# Designing a nanobody against ribosomal protein uL24

The target is large ribosomal subunit protein uL24 from Nitratidesulfovibrio vulgaris.

Target sequence: MKQFRIRKDDKVVVIAGKDKGKIGKVLKVLPKKDGVLVEKVNMVKRHMRANPYRQQPGGIIEKEMPLDISNVMVMCDACAKATKVGYRYTEDGKKVRFCKKCNEIIG

Starting nanobody, numbered sequentially: EVQLVESGGGVVQPGGSLRLSCAASGFTFSRFDMYWYRQAAGIERELIASIYTDGSTFYVDSVKGRFTISRDNSENTMYLQMNSLRAEDTGLYYCAAGGFLSASDDEFHFYWGQGTLVTVSS

Computed backbone of the complex, before any changes:
């Protein structure tokens, strides 16, 4: 991805804000907001009203809200470090992401 | 060389207590946020407690009120006091550190220890 180095399904660590230290999987990248949804991170509670006409019970649900993309870093599986992500080309010309700390391909 | 060395793990009965230590070297300890993670069998490693450079703390709900994280910057050591242990607390406990190596460093570093095993069984 030329626009963002972080992609859906990346493992990331939160490096700033109230959720510092939490590690989770990227659920979605939000380019227009410079944001990212990370599984089980930045949780809010929403109050859902009961709807008896649809047999829908009320209650409280939890959902992820966007984090600023600058508040997370990719966790490299190979070296288990938070890392910046680089780009390079394979022998067959495909552009791939790599861990700048250990040089392993991320994908 | 950065090192984080956990100690204090062992076998304990339900309701018992353990105190874990994490000895740190190779970085300015006071500049790093410190963390305890836990990994039970078949589960991904999860954050359970944090102690930040300003002394504030964070605990996940499952350990709040039973576990106490602390740090001693003069000894470069973080602790986890674990009380009222339950079988579900069994797992590998990892020390971790996140921060910058110096005031001029613009690279964020995240380091792991090797883990210490805690087994809670009757």
């Amino acid at each position: 991805m030329k626009q963002f180095r972080i992609r859906k399904d990346d493992k990331v660590v939160v490096i700033a804000g109230k959720d510092k230290g939490k590690i989770g999987k990227v659920l979605k990248v939000l380019p227009k907001k410079d944001g990212v949804l990370v599984e089980k991170v930045n949780m809010v509670k929403r109050h859902m009203r009961a709807n008896p006409y649809r047999q829908q019970p009320g209650g409280i649900i939890e959902k992820e809200m966007p984090l600023d993309i600058s508040n997370v870093m990719v966790m490299c599986d190979a070296c288990a470090k938070a890392t910046k992500v680089g780009y390079r080309y394979t022998e067959d010309g495909k552009k791939v992401r790599f861990c700048k700390k250990c040089n392993e391909i991320i994908g | 060389e950065v090192q984080l060395v956990e100690s204090g793990g062992g076998v304990v009965q339900p309701g018992g207590s353990l105190r874990l230590s994490c000895a740190a070297s190779g970085f300015t300890f006071s500049r790093f946020d410190m963390y305890w993670y836990r990994q039970a069998a078949g589960i991904e490693r999860e954050l359970i407690a944090s102690i930040y450079t300003d002394g504030s703390t964070f605990y996940v709900d499952s350990v709040k009120g039973r576990f106490t994280i602390s740090r001693d910057n003069s000894e470069n050591t973080m602790y986890l006091q674990m009380n009222s242990l339950r079988a579900e607390d069994t797992g590998l406990y990892y020390c971790a550190a996140g921060g910058f190596l110096s005031a001029s460093d613009d690279e964020f570093h995240f380091y792991w220890g090797q883990g210490t095993l805690v087994t809670v069984s009757s």

All structures and binding effects here are a model's predictions, presumably reasonable but not measured.

## 1. Y35N, F58D, F110Y

Are these binder substitutions enhancing, neutral or detrimental for affinity?

Prediction: Detrimental. Two aromatic rings give way to small polar groups, and a third gains a hydroxyl. Neither design docks reliably, so contacts cannot explain the decline. The starting design remains the template, our best so far.

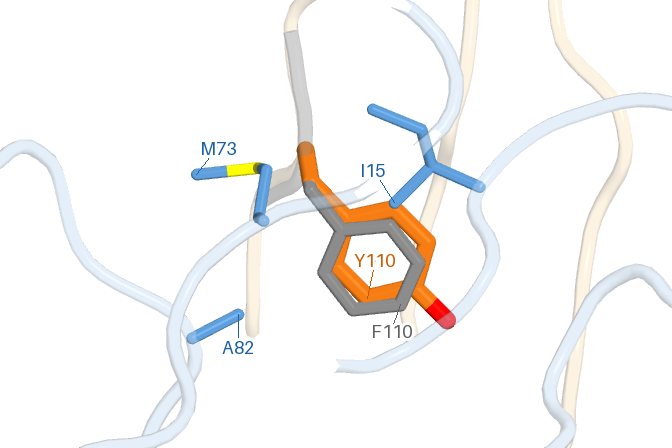
F110Y near target I15, M73 and A82, template superposed, with the old side chain gray, the new orange and target residues blue. These views use one predicted model apiece and draw its polar contacts as dashes; only those that persist from model to model count as bonds in the text.

## 2. Y35D, F108M

Would we regret ordering this pair, binding-wise?

Prediction: Probably; binding gets worse. CDR1 and CDR3 each lose a ring, but placement remains too uncertain to say why that hurts.

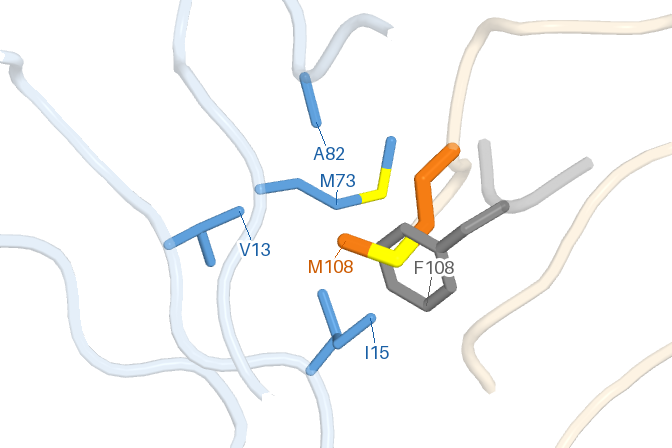
F108M near target V13, I15, M73 and A82.

## 3. Y52F, E107D, F108Y

What would you expect these substitutions to do to binding strength?

Prediction: Probably strengthen it greatly. A credible pose emerges: binder F52 rests against target K20, and binder D107 grazes target K84 and K101. Binder Y108 lies on hydrophobic target I15 and M73, with a backbone hydrogen bond to target K101. No substitution can be credited alone, and all three enter the template.

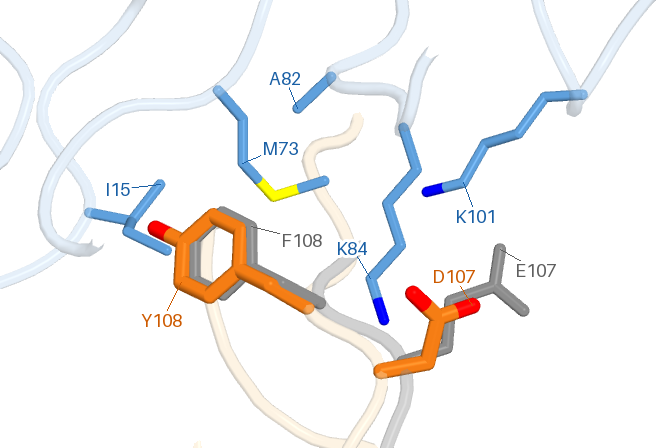
F108Y and E107D near target I15, M73, A82, K84 and K101.

## 4. F52R, F100R, H109D

Imagine the template with only these changes. How would its affinity compare?

Prediction: Lower. Binder R52 hydrogen-bonds to the backbone of target G17, binder D109 forms a salt bridge with target K101, and binder R100 finds no steady partner. Despite added packing elsewhere, binder Y35, E44 and F58 lose contacts with target K20, K11 and K22 respectively, which may outweigh the gains.

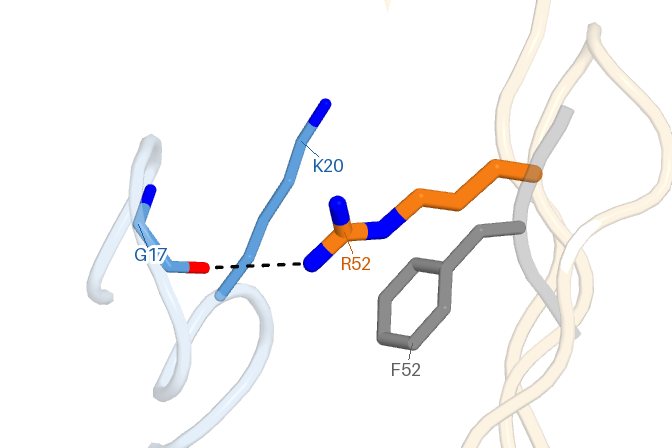
F52R near target G17 and K20.

## 5. F52Y, Y108F, H109D

How would you classify this trio's effect on affinity: enhancing, neutral or detrimental?

Prediction: About neutral. Binder Y52 adds a hydrogen bond to the backbone of target K20, binder F108 keeps the tyrosine's contacts and adds target A82, and binder D109 pairs with target K101. Losing binder W112's packing against target M75 may offset this. The template stays.

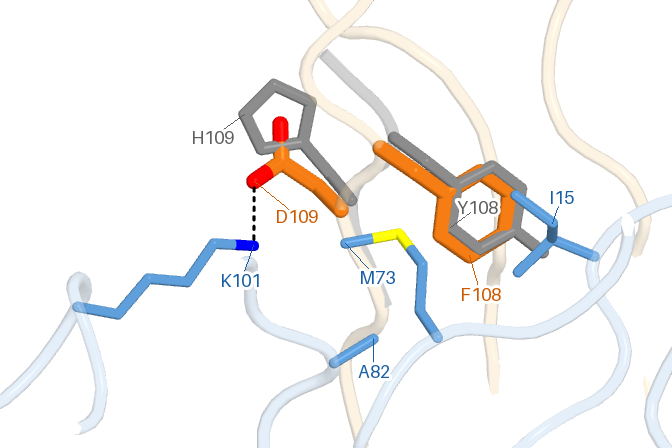
Y108F and H109D near target I15, M73, A82 and K101.

## 6. Y35Q, Y108V

As far as binding goes, is this an order we would regret?

Prediction: Probably; binding gets much worse. The binder loses rings that covered target K20, G21, I15 and M73, and adopts another pose, with its V108 against target M48 and I61. The smaller side chains may be unable to hold the original site.

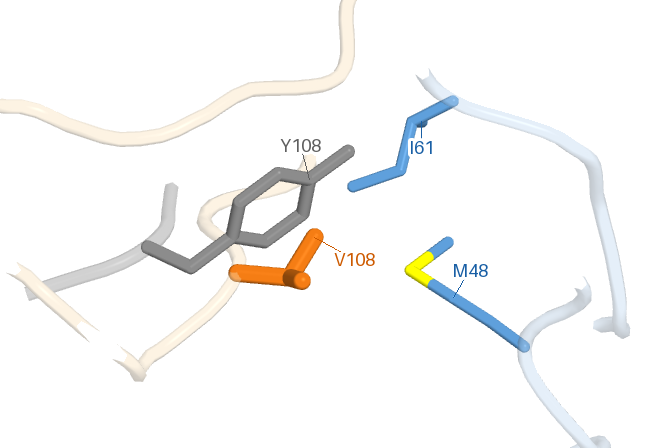
Y108V near target M48 and I61, template superposed.

## 7. D33F, Y108W, F110M

What, if anything, should these changes do to binding?

Prediction: Probably weaken it sharply. No dependable pose remains. Binder D33 had a salt bridge to target K20, which phenylalanine cannot make, and binder F110 covered target V13 and M75. Either change, or the bulkier W108, could be responsible.

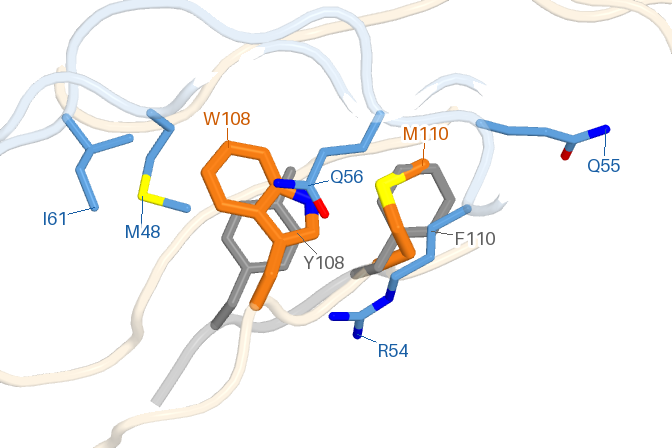
Y108W and F110M near target M48, R54, Q55, Q56 and I61, template superposed.

## 8. F52R, Y108F, H109Y

Picture a variant differing only here. How does its affinity compare with the template's?

Prediction: Far lower, with no trustworthy placement. Binder R52 brings positive charge toward target K20, yet variant 4 stays docked with it, so repulsion alone is an incomplete explanation.

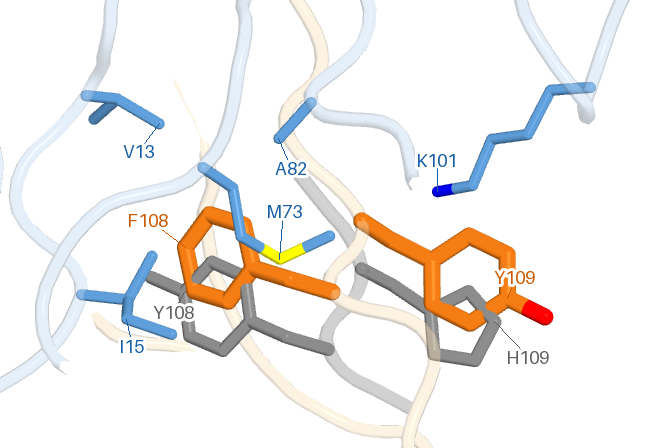
Y108F and H109Y near target V13, I15, M73, A82 and K101.

## 9. F58D, G98L, F110M

Is this combination enhancing, neutral or detrimental for affinity?

Prediction: Strongly detrimental. Docking becomes uncertain. The binder gives up rings that met target K22, V13 and M75. Its G98 had no steady contact, though leucine there might distort CDR3.

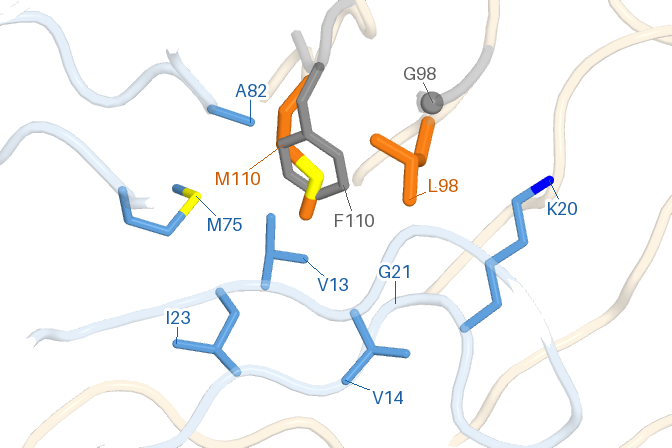
F110M and G98L near target V13, K20, G21, I23 and M75.

## 10. D33Q, F58E

Would binding give us cause to regret this order?

Prediction: Probably; it gets far worse, and the pose is unresolved. Neutral glutamine cannot keep binder D33's salt bridge to target K20, and glutamate replaces the ring against target K22. Either loss may matter.

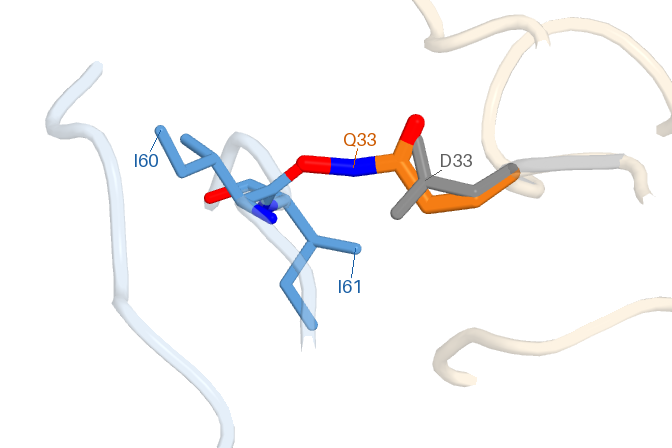
D33Q near target I60 and I61, template superposed.

## 11. D106S, H109D

What effect on binding strength would you expect here?

Prediction: Probably a severe weakening, leaving no convincing pose. The contacts do not explain it: binder D106 had no steady partner, and binder D109 pairs with target K101 in earlier variants.

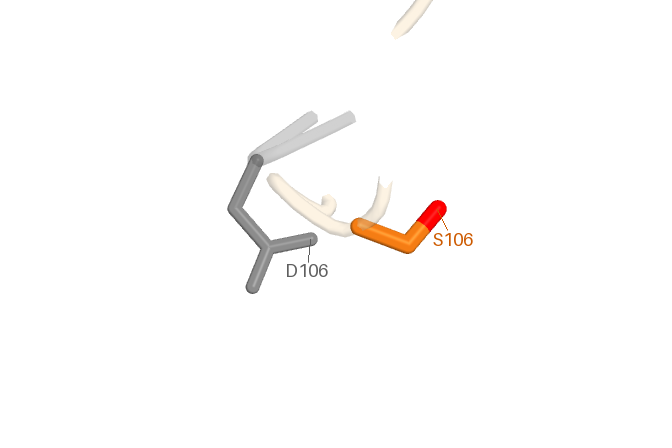
D106S with the template superposed and no target residue close enough to draw.

## 12. S102G, Y108F

Suppose only these two residues change. Where does affinity stand against the template?

Prediction: Far lower, and the binder has no settled placement. Its S102 made no lasting contact, and F108 fits in variant 5. Glycine may loosen CDR3, but this pair cannot establish that.

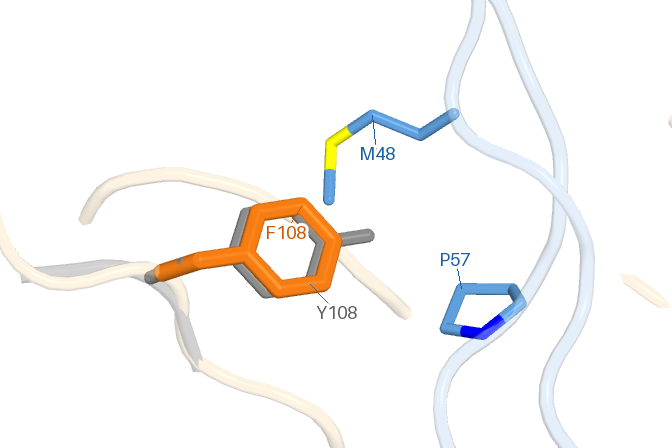
Y108F near target M48 and P57, template superposed.

## 13. D106S, Y108W

Which describes this pair's effect on affinity: enhancing, neutral or detrimental?

Prediction: Strongly detrimental, with docking again unreliable. Tryptophan may be too large for the tyrosine's place on target I15 and M73, although D106S could also contribute.

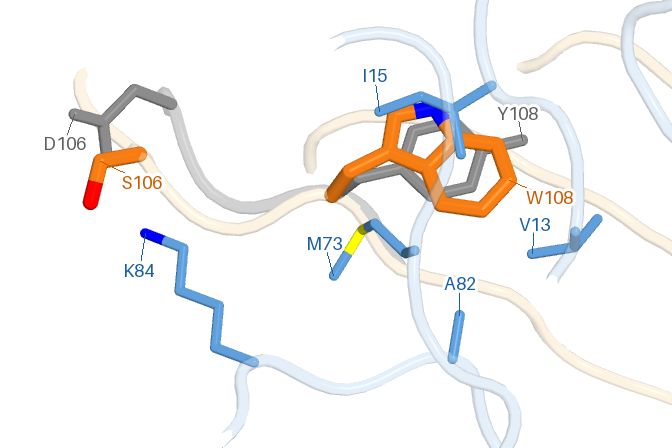
Y108W and D106S near target V13, I15, M73, A82 and K84.

## 14. F58H, H109D

Is this a variant we would regret ordering, binding-wise?

Prediction: No, binding improves. Binder H109 only brushed target K101, whereas D109 forms a salt bridge with it. Binder H58 gives up the packing against target K22, and binder E44 loses its bridge to target K11. The new charge pair plausibly helps, but earlier variants with H109D bring no gain, so context seems to matter. Both substitutions join the template.

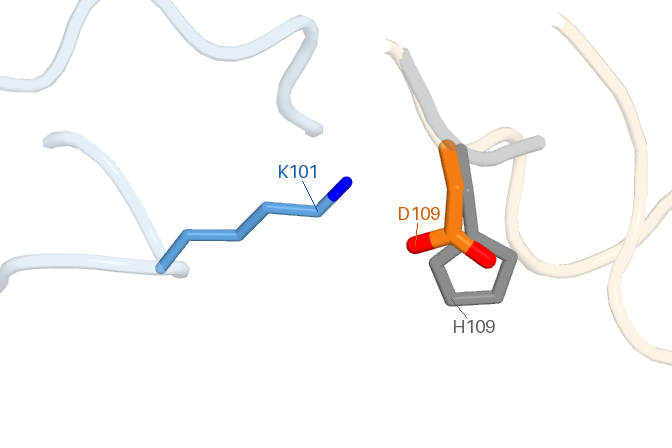
H109D near target K101.

## 15. D33Q, Y35N, D106E

What would you expect this trio to do to binding, if anything?

Prediction: Probably weaken it greatly. In the template, binder D33 and Y35 hold target K20, and binder D106 now bridges to target K84. The variant docks differently, its Q33 and N35 lying by target I60. As in variants 7 and 10, losing the acid opposite target K20 is a plausible cause.

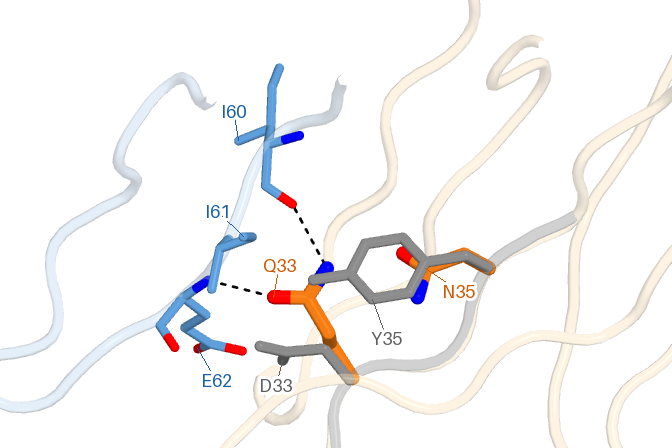
D33Q and Y35N near target I60, I61 and E62, template superposed.

## 16. Y35N, F52W, F110R

Imagine making just these substitutions. How would affinity compare?

Prediction: Far lower than the template's, with no clear pose. Two binder rings against target K20 are altered, and charged arginine seems a poor replacement for phenylalanine on hydrophobic target V13 and M75.

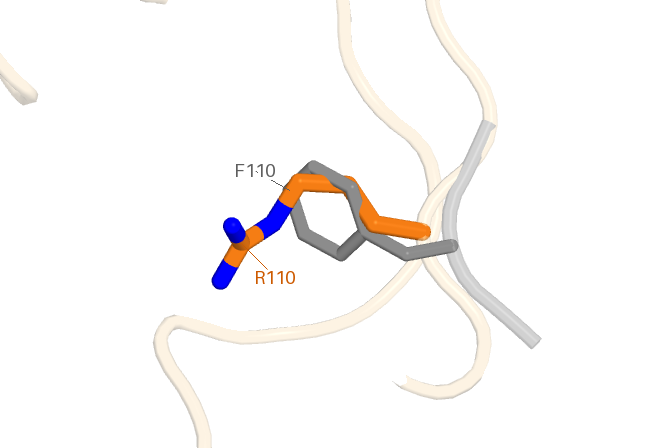
F110R with the template superposed and no target residue close enough to draw.

## 17. D106S, D109E

Would you call these substitutions enhancing, neutral or detrimental for affinity?

Prediction: Enhancing. Binder S106 only skims target K84, giving up a salt bridge and a backbone hydrogen bond, but binder D107 pairs with that lysine in this variant. Binder E109 keeps the bridge to target K101, perhaps with a more comfortable reach. Neither effect is isolated, and both substitutions are kept.

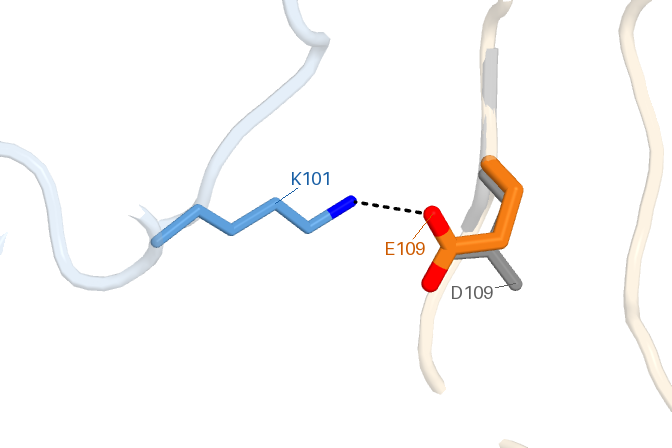
D109E near target K101.

## What the predictions favor

Variant 17 is the best overall, carrying Y52F, F58H, D106S, E107D, F108Y and H109E. It is predicted to bind far better than the start, with moderate confidence in its interface.

Final sequence: EVQLVESGGGVVQPGGSLRLSCAASGFTFSRFDMYWYRQAAGIERELIASIFTDGSTHYVDSVKGRFTISRDNSENTMYLQMNSLRAEDTGLYYCAAGGFLSASDSDYEFYWGQGTLVTVSS

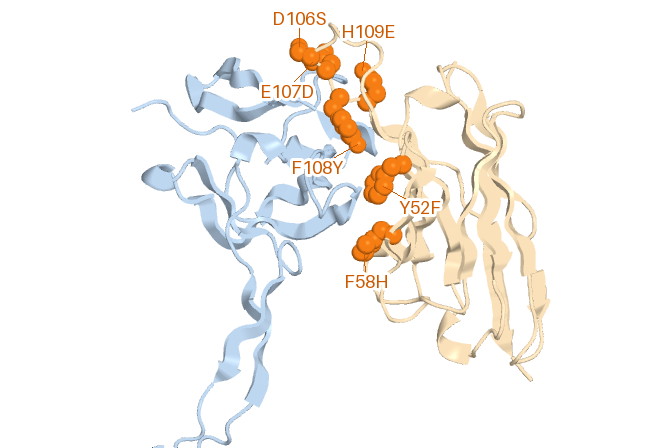
The final complex, with the target pale blue, the binder pale orange and side chains that differ from the start as orange spheres.

The predictions favor acidic side chains opposite the target's lysines: binder D33 with target K20, binder D107 with target K84, and binder E109 with target K101.

They also favor aromatic rings over nonpolar surface. In CDR3, Y108 covers target I15 and M73, and F110 covers target V13 and M75, while binder Y35 and F52 lie against target K20. Framework residues Y37, L47 and W112, never varied here, extend the interface across target G21, K22, I23, M75 and A80.

Avoid removing the charge at binder position 33 or the rings at 35 and 110, and avoid valine or tryptophan at 108: every variant doing so is predicted to bind worse. Because substitutions always come in groups, these lessons are inferences, and the mixed results for D106S and H109D suggest judging each change together with those that accompany it.